Nanobody substitutions at the surface of a Bacillales GNAT family protein

The target was a GNAT family protein from Bacillales, possibly a single domain of the full protein.

Target sequence: MHPDYWGKGIATEVANLLVNFGFKELHLHRIYATCDPRNIGSAKVLNKVGMTQEGRLRDALLIKDGWRDSLVFGILQHEWELTSS

The binder was a nanobody (VHH) of 114 residues.

Starting sequence: QVQLVESGGGLVQAGGSLRLSCAASGSISHALGVGWYRQAPGKQRELVAAIFLDFLFIYADSVKGRFTLSRDNAKNTVYLQMNSLKPEDTAVYYCNVQDPGSYWGQGTQVTVSS

A model of the two together, with the target as the first chain:
Amino acid sequence: MHPDYWGKGIATEVANLLVNFGFKELHLHRIYATCDPRNIGSAKVLNKVGMTQEGRLRDALLIKDGWRDSLVFGILQHEWELTSS
Amino acid sequence: QVQLVESGGGLVQAGGSLRLSCAASGSISHALGVGWYRQAPGKQRELVAAIFLDFLFIYADSVKGRFTLSRDNAKNTVYLQMNSLKPEDTAVYYCNVQDPGSYWGQGTQVTVSS
Repeated sequence: MHPDYWGKGIATEVANLLVNFGFKELHLHRIYATCDPRNIGSAKVLNKVGMTQEGRLRDALLIKDGWRDSLVFGILQHEWELTSS
Repeated sequence: QVQLVESGGGLVQAGGSLRLSCAASGSISHALGVGWYRQAPGKQRELVAAIFLDFLFIYADSVKGRFTLSRDNAKNTVYLQMNSLKPEDTAVYYCNVQDPGSYWGQGTQVTVSS
């Protein structure tokens, strides 16, 4: 799904619902995500849902145009409880 | 309507690896979510790994660091690379696509012997 089809607010709302589902219904301790560093919109969504950037993996994904880095974000269950109330 | 066919399951010794594939009958490049769930005997189906919104990867705590989700949109295929397998990973593994309806494969058995 291309992020440009939705406004940034809608993507953030959907991402929030998915994170809430993972902690509340699936009882996860930790959720993590990756995104392309050039996809500033996705990184902003991940920050807005309370995830913390944990690193950048160099040449993590090979695609048609060459290698791409991946940003790594994470959020812990206890951090989610502090930000979701 | 999308049909999903899983493959790559089987019997493997603990510490081994398997790669599951899920071939979709149509395009999955615009799906809201694609991923894998599993169900062990007597337990509820649980999320293993999924990609939502093309960038949000969610892994169950029990598999992170060992399992890697990927996909090839040109082949309409989703993969689950499973490394360092444990007997606790024994289950039927189901492919799932959300678009906007929910579609499930029929499952592939993974059995990990000690």

The site took in the target's N-terminal residues (M1, H2, Y5, W6), a largely hydrophobic helical surface (V14, A15, L18, G22, L26), the loop residue L28, and a strand running from I31 to T34. Numbering is sequential along each chain and follows no antibody scheme. All structures and binding outcomes here were computed, not measured. Each trial altered the best design so far, called the template.

1. The complex bearing L53->I + I58->V was likely looser than that of the template, the starting design. In the binder's CDR2, L53 had rested against target W6, V14 and A15, while I58 had only grazed target L18, L28, I31 and Y32. The variant could not be placed reliably, so its contacts were unknown. Both substitutions preserved hydrophobic character, which suggested that shape or size mattered, but neither could be blamed alone.

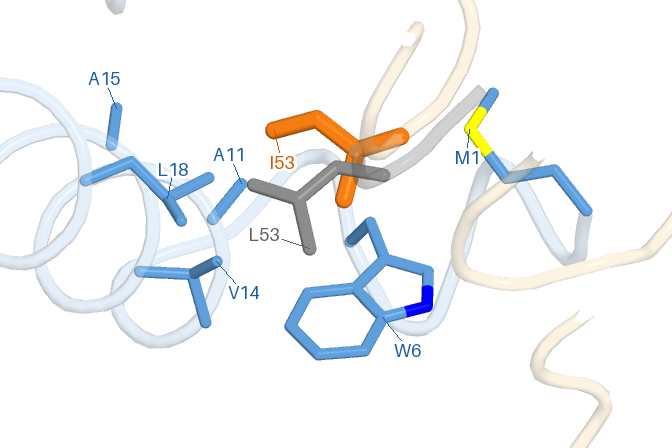
Binder L53->I near target W6, V14, A15 and L18, with the old side chain in gray, the new one in orange and target residues in blue. Dashes in these pictures mark polar contacts in a single prediction; some don't hold up in repeat predictions, and the text doesn't count them.

2. The prediction placed H30->L + F55->N below the template. Binder H30, in CDR1, had brushed target M1, and binder F55, in CDR2, had lain against target S42, V45 and L46. No dependable binding geometry emerged for the variant. Asparagine may have given up the ring's packing without supplying anything in return, although the substitution at 30 could also have been responsible.

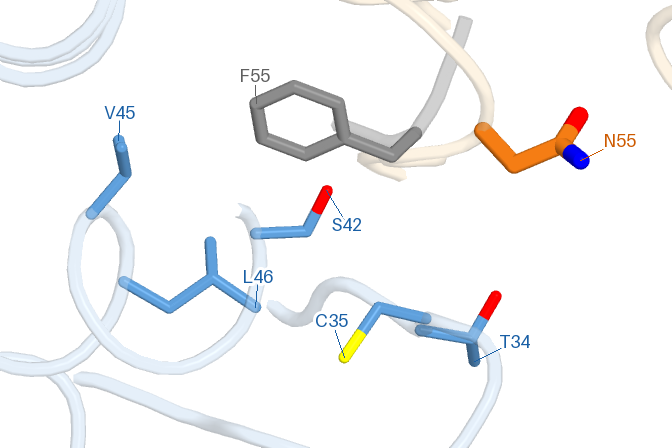
Binder F55->N near target S42, V45 and L46.

3. Against the template, F57->H likely won on binding. The CDR2 phenylalanine had leaned on target T34. Histidine lay along target Y32, A33 and T34, formed a hydrogen bond to T34, and paired its backbone with that of Y32. An imidazole ring offers both a flat surface and polar nitrogens, a combination that plausibly suited a strand bearing a threonine hydroxyl. H57 was carried forward.

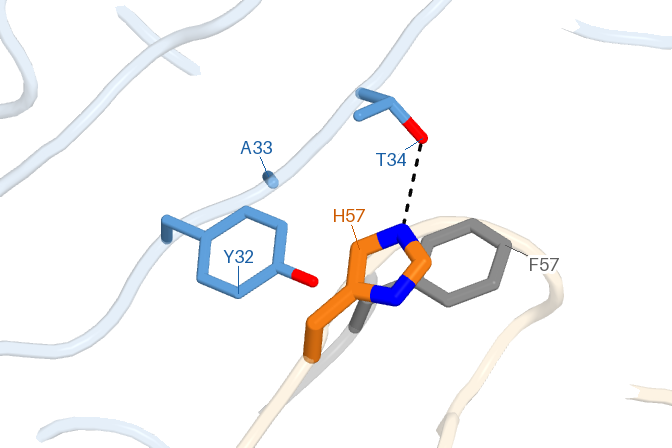
Binder F57->H beside target Y32, A33 and T34.

4. Within the binder, F52->Y + F55->S increased predicted affinity over the template. In CDR2, Y52 met target L18 as phenylalanine had. Binder F55 had by now a backbone hydrogen bond with target T34, along with packing against L46. Serine kept that bond, added another to the T34 backbone, and touched target W6 in place of L46. The extra bond may have outweighed the lost packing, including that between framework L47 and target L26, but the two substitutions were not tested separately. Both entered the template.

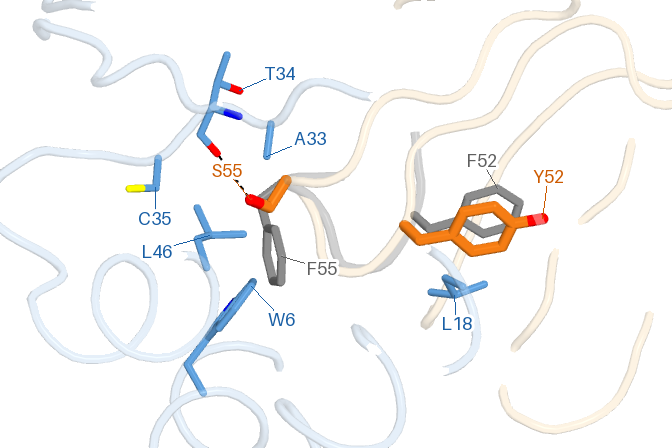
Binder F52->Y + F55->S with target W6, L18, T34 and L46.

5. Next came the reversal H57->F, which gave a looser predicted binder than the template. Phenylalanine retained the backbone pairing with target Y32 and lay against Y32 and T34, but lost the A33 contact and the hydrogen bond to T34. Nearby, binder L56 exchanged target A15 for V19 and I31. Because the backbone pairing survived, histidine's advantage probably came from its side chain, particularly the bond to T34. H57 stayed.

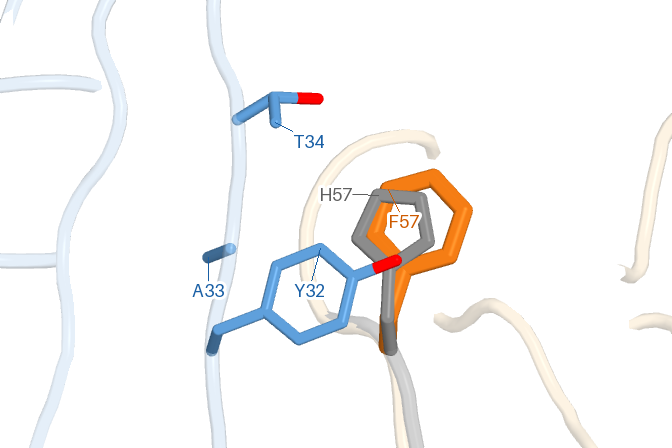
Binder H57->F beside target Y32, A33 and T34.

6. With L53->G + S55->R, the complex was likely far looser than with the template. Binder L53 had covered target W6, V14 and A15, and binder S55 had touched W6 while bonding to the T34 backbone. The variant had no trustworthy placement. Glycine removed a hydrophobic side chain, and arginine put a long, charged one where serine had fitted close to the strand. Either could have disrupted the interface.

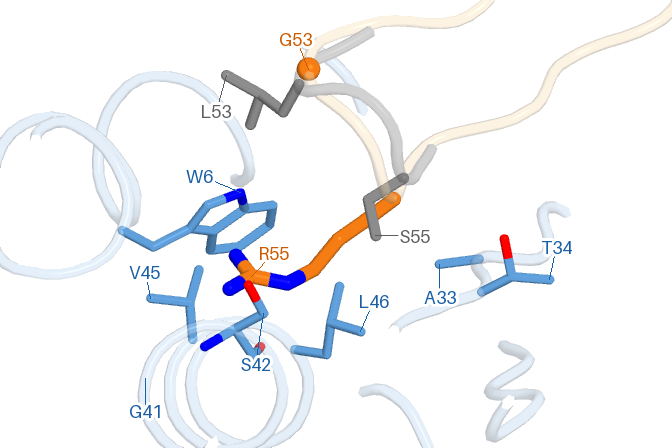
Binder L53->G + S55->R laid onto the template's pose, near target W6, T34, S42 and L46.

7. Modelling put I58->F far above the template. This CDR2 isoleucine had only skimmed target L18, L26, L28 and I31, whereas phenylalanine settled against all of them and G22. Glycine's lack of a side chain can leave a hollow on a helix, and the larger ring probably filled such a space. Elsewhere, binder H30 gained a backbone hydrogen bond to target Y5, binder L32 met Y5, and binder L47 regained target L26. Binder L56 lost target A15, and binder K64 lost a hydrogen bond to the backbone of target R30. F58 was carried forward.

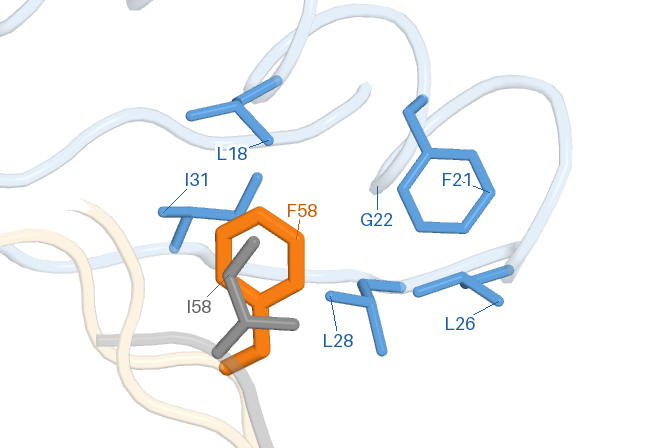
Binder I58->F among target L18, G22, L26, L28 and I31.

8. Against the new template, L32->P + Y59->R likely lost on binding. In CDR1, binder L32 had contacted target Y5, but proline merely brushed M1. In CDR2, binder Y59 had rested on target Y32, whereas arginine sat near the similarly charged target R30. Binder H30 and L53 also lost their contacts with target Y5, and binder D54 lost target M1. Charge repulsion and a proline-constrained loop were both plausible causes.

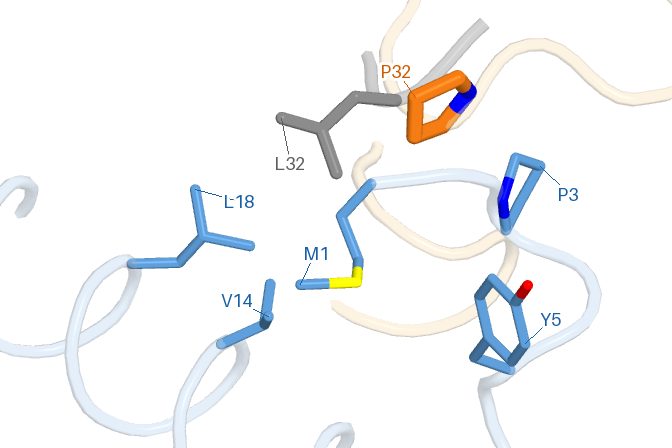
Binder L32->P near target M1 and Y5.

9. The D54->I substitution sharply decreased predicted affinity relative to the template. This CDR2 aspartate had sat against target M1 and H2, and the variant yielded no reliable model of the complex. Aspartate often supports tight turns that β-branched isoleucine accommodates poorly, so the loop's shape may have suffered. The contacts alone did not explain so large a loss.

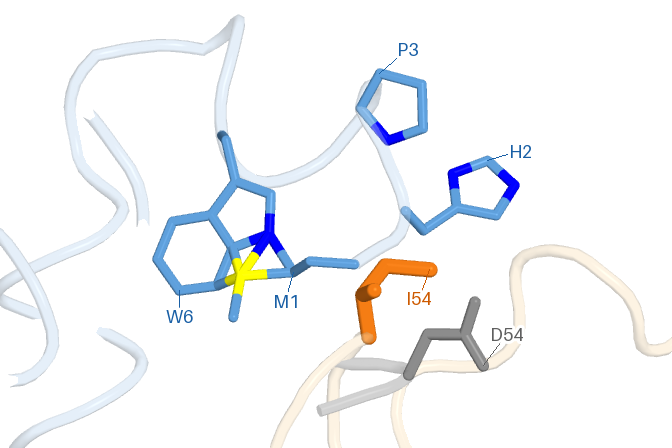
Binder D54->I laid onto the template's pose, near target M1, H2, P3 and W6.

10. The pair H57->F + F58->L produced a binder expected to be far looser than the template. Binder F57 kept its backbone pairing and packing with target Y32, but lacked the A33 contact and the T34 hydrogen bond. Binder L58 reached target L28 and I31, but no longer L18, G22 or L26. Since H57->F alone had cost less in an earlier template, withdrawal from the helix probably added to the damage.

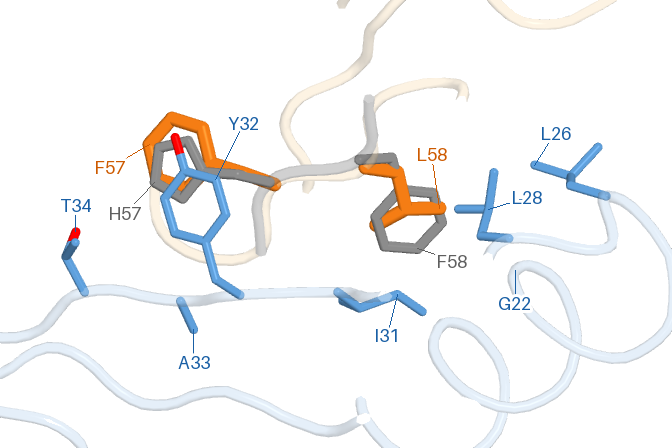
Binder H57->F + F58->L with target G22, L26, L28, I31, Y32 and T34.

11. The complex carrying Y52->G + Y59->W was likely much looser than the template's. Binder Y52 had lain against target L18, and binder Y59 against target Y32. The variant's position was too uncertain to assign new contacts. Glycine may have uncovered L18 and made CDR2 more flexible, or tryptophan may have been too bulky beside the strand.

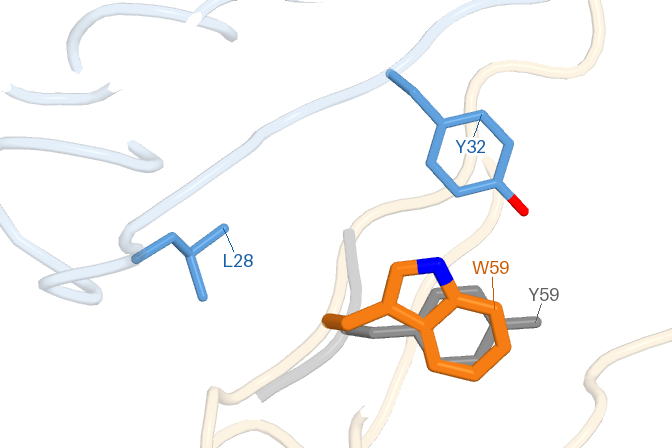
Binder Y59->W laid onto the template's pose, near target L28 and Y32.

12. The calculation ranked S29->N + L56->A far below the template. Binder S29, in CDR1, had made a backbone hydrogen bond to target H2, while binder L56, in CDR2, had nestled against target L18 and M51. No convincing arrangement was found for the variant. Asparagine could in principle retain a backbone bond, whereas alanine lacks leucine's reach, so lost packing at 56 seemed the likelier cause, though it was not isolated.

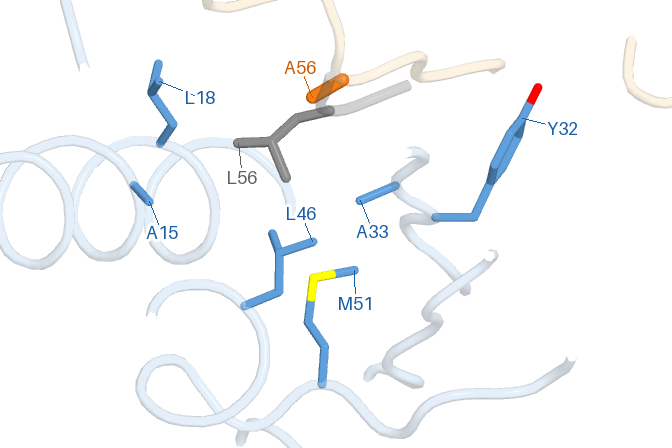
Binder L56->A laid onto the template's pose, near target A15, L18, L46 and M51.

13. Compared with the template, Y52->L + S55->T likely lost heavily on binding. Binder Y52 had contacted target L18, and binder S55 had touched target M1 and bonded to the T34 backbone. The variant could not be positioned with confidence. Leucine lacks tyrosine's flat ring, and threonine keeps serine's hydroxyl but adds a methyl group that might have crowded the strand. Their effects could not be separated.

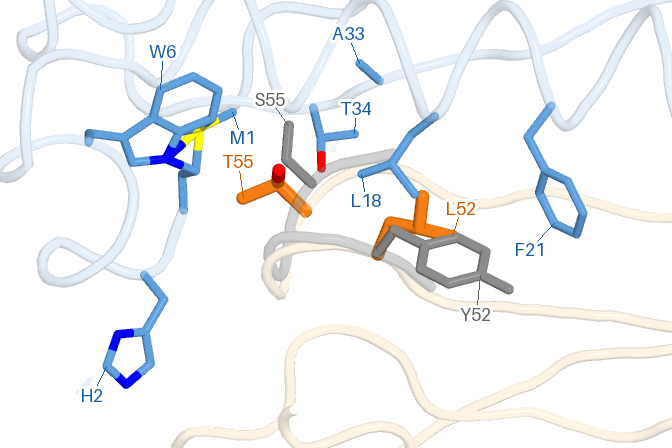
Binder Y52->L + S55->T laid onto the template's pose, near target M1, L18, F21 and T34.

14. On its own, Y52->I greatly reduced predicted affinity from that of the template. The tyrosine had rested on target L18, and no dependable complex emerged with isoleucine. Hydrophobicity alone therefore seemed insufficient at 52. A broad aromatic ring may have fitted against L18, or supported CDR2, in a way that a β-branched side chain could not.

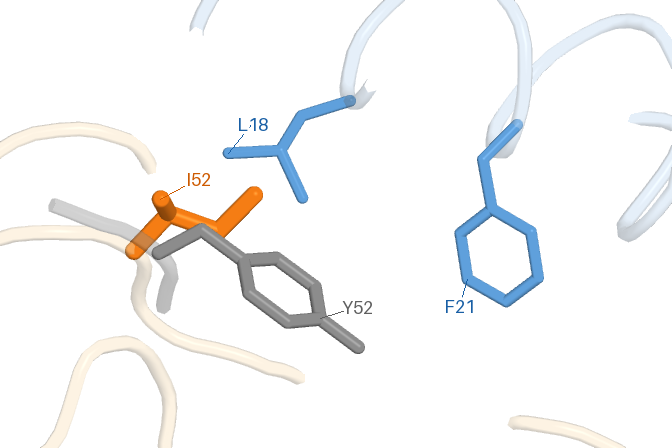
Binder Y52->I laid onto the template's pose, near target L18 and F21.

15. The next substitution was L32->R, and the resulting binder was modelled as looser than the template. Binder L32 had leaned against target Y5, but arginine found no lasting partner. Binder H30 and L53 also lost their contacts with Y5, and framework L47 lost target L28. As with proline, replacing this leucine may have unsettled the packing around Y5 without adequate compensation.

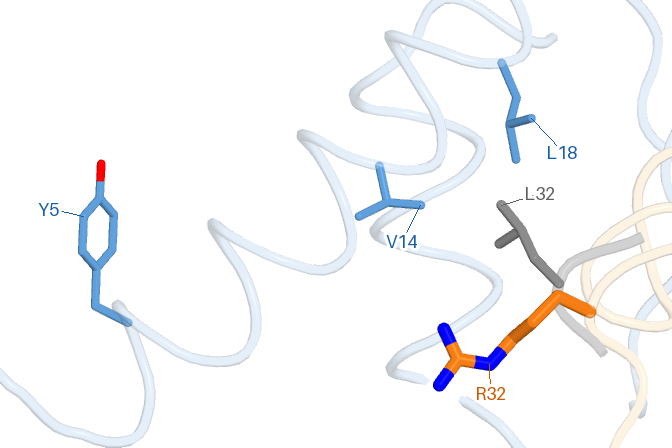
Binder L32->R near target Y5, V14 and L18.

16. The complex formed with Y52->H + L53->F was likely far looser than with the template. Binder H52 still met target L18, and binder F53 retained target Y5, W6, V14 and L18, losing only A15. Binder L56 gained target W6, while binder H30 lost its bond to target Y5 and binder D54 lost target M1. These modest shifts did not readily explain the large drop. A more polar ring at 52 or extra bulk at 53 may have worsened the fit.

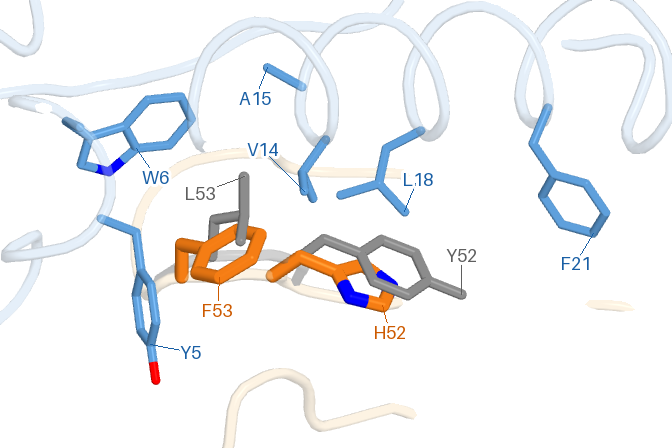
Binder Y52->H + L53->F with target Y5, W6, V14, A15 and L18.

17. The prediction left A31->V about level with the template. In CDR1, alanine had only grazed target Y5, whereas valine paired its backbone with that of target M1. Meanwhile, binder H30, L32 and L53 all lost their contacts with Y5. The new bond may have offset those losses, suggesting that CDR1 had more than one way to meet the target's N-terminus. The template was retained.

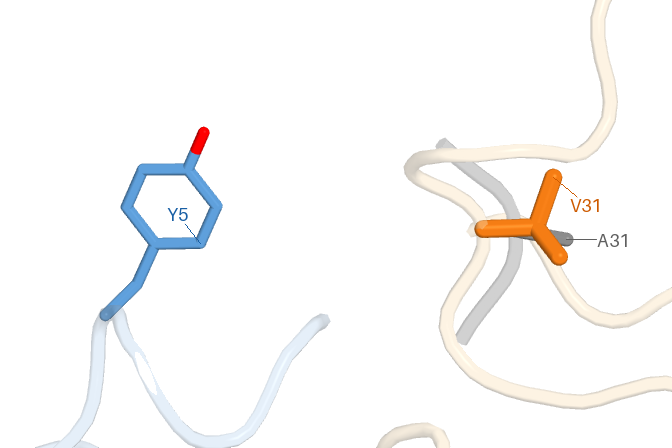
Binder A31->V near target Y5.

The best design was the one from trial 7, carrying F52->Y + F55->S + F57->H + I58->F, all in CDR2. It was predicted to bind far better than the starting design, and its interface was modelled with confidence.

Final sequence: QVQLVESGGGLVQAGGSLRLSCAASGSISHALGVGWYRQAPGKQRELVAAIYLDSLHFYADSVKGRFTLSRDNAKNTVYLQMNSLKPEDTAVYYCNVQDPGSYWGQGTQVTVSS

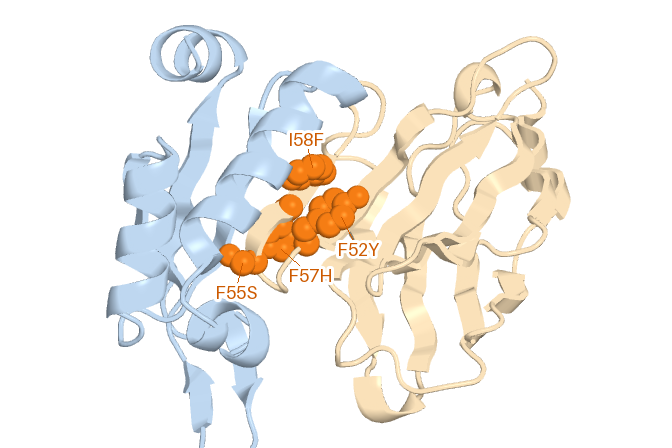
The final complex, with the target in pale blue, the binder in pale orange and the side chains that differ from the start as orange spheres.

The predictions favored a binder whose CDR2 both covered the target's hydrophobic helix and hydrogen-bonded along its strand. The clearest preferences were phenylalanine at binder position 58, amid target L18, G22, L26, L28 and I31, and histidine at 57, bonding to target T34. Tyrosine at 52, against target L18, and a small, polar serine at 55, beside the T34 backbone, were favored as a pair. Aspartate at 54, next to target M1 and H2, was strongly preferred to isoleucine. Binder L53 and L56 supplied further hydrophobic packing and Y59 rested on target Y32, although these were only ever changed alongside other positions. Outside CDR2, framework L47 met target L26 and L28, and CDR1 favored leucine at 32 while tolerating valine at 31.

The predictions argued against smaller aliphatic side chains at binder position 58, phenylalanine at 57, isoleucine at 52 or 54, and arginine at 32. Less certainly, because the evidence came from paired substitutions, they also disfavored shrinking or reshaping the leucines at 53 and 56, enlarging serine 55, and placing a positive charge at 59 near target R30.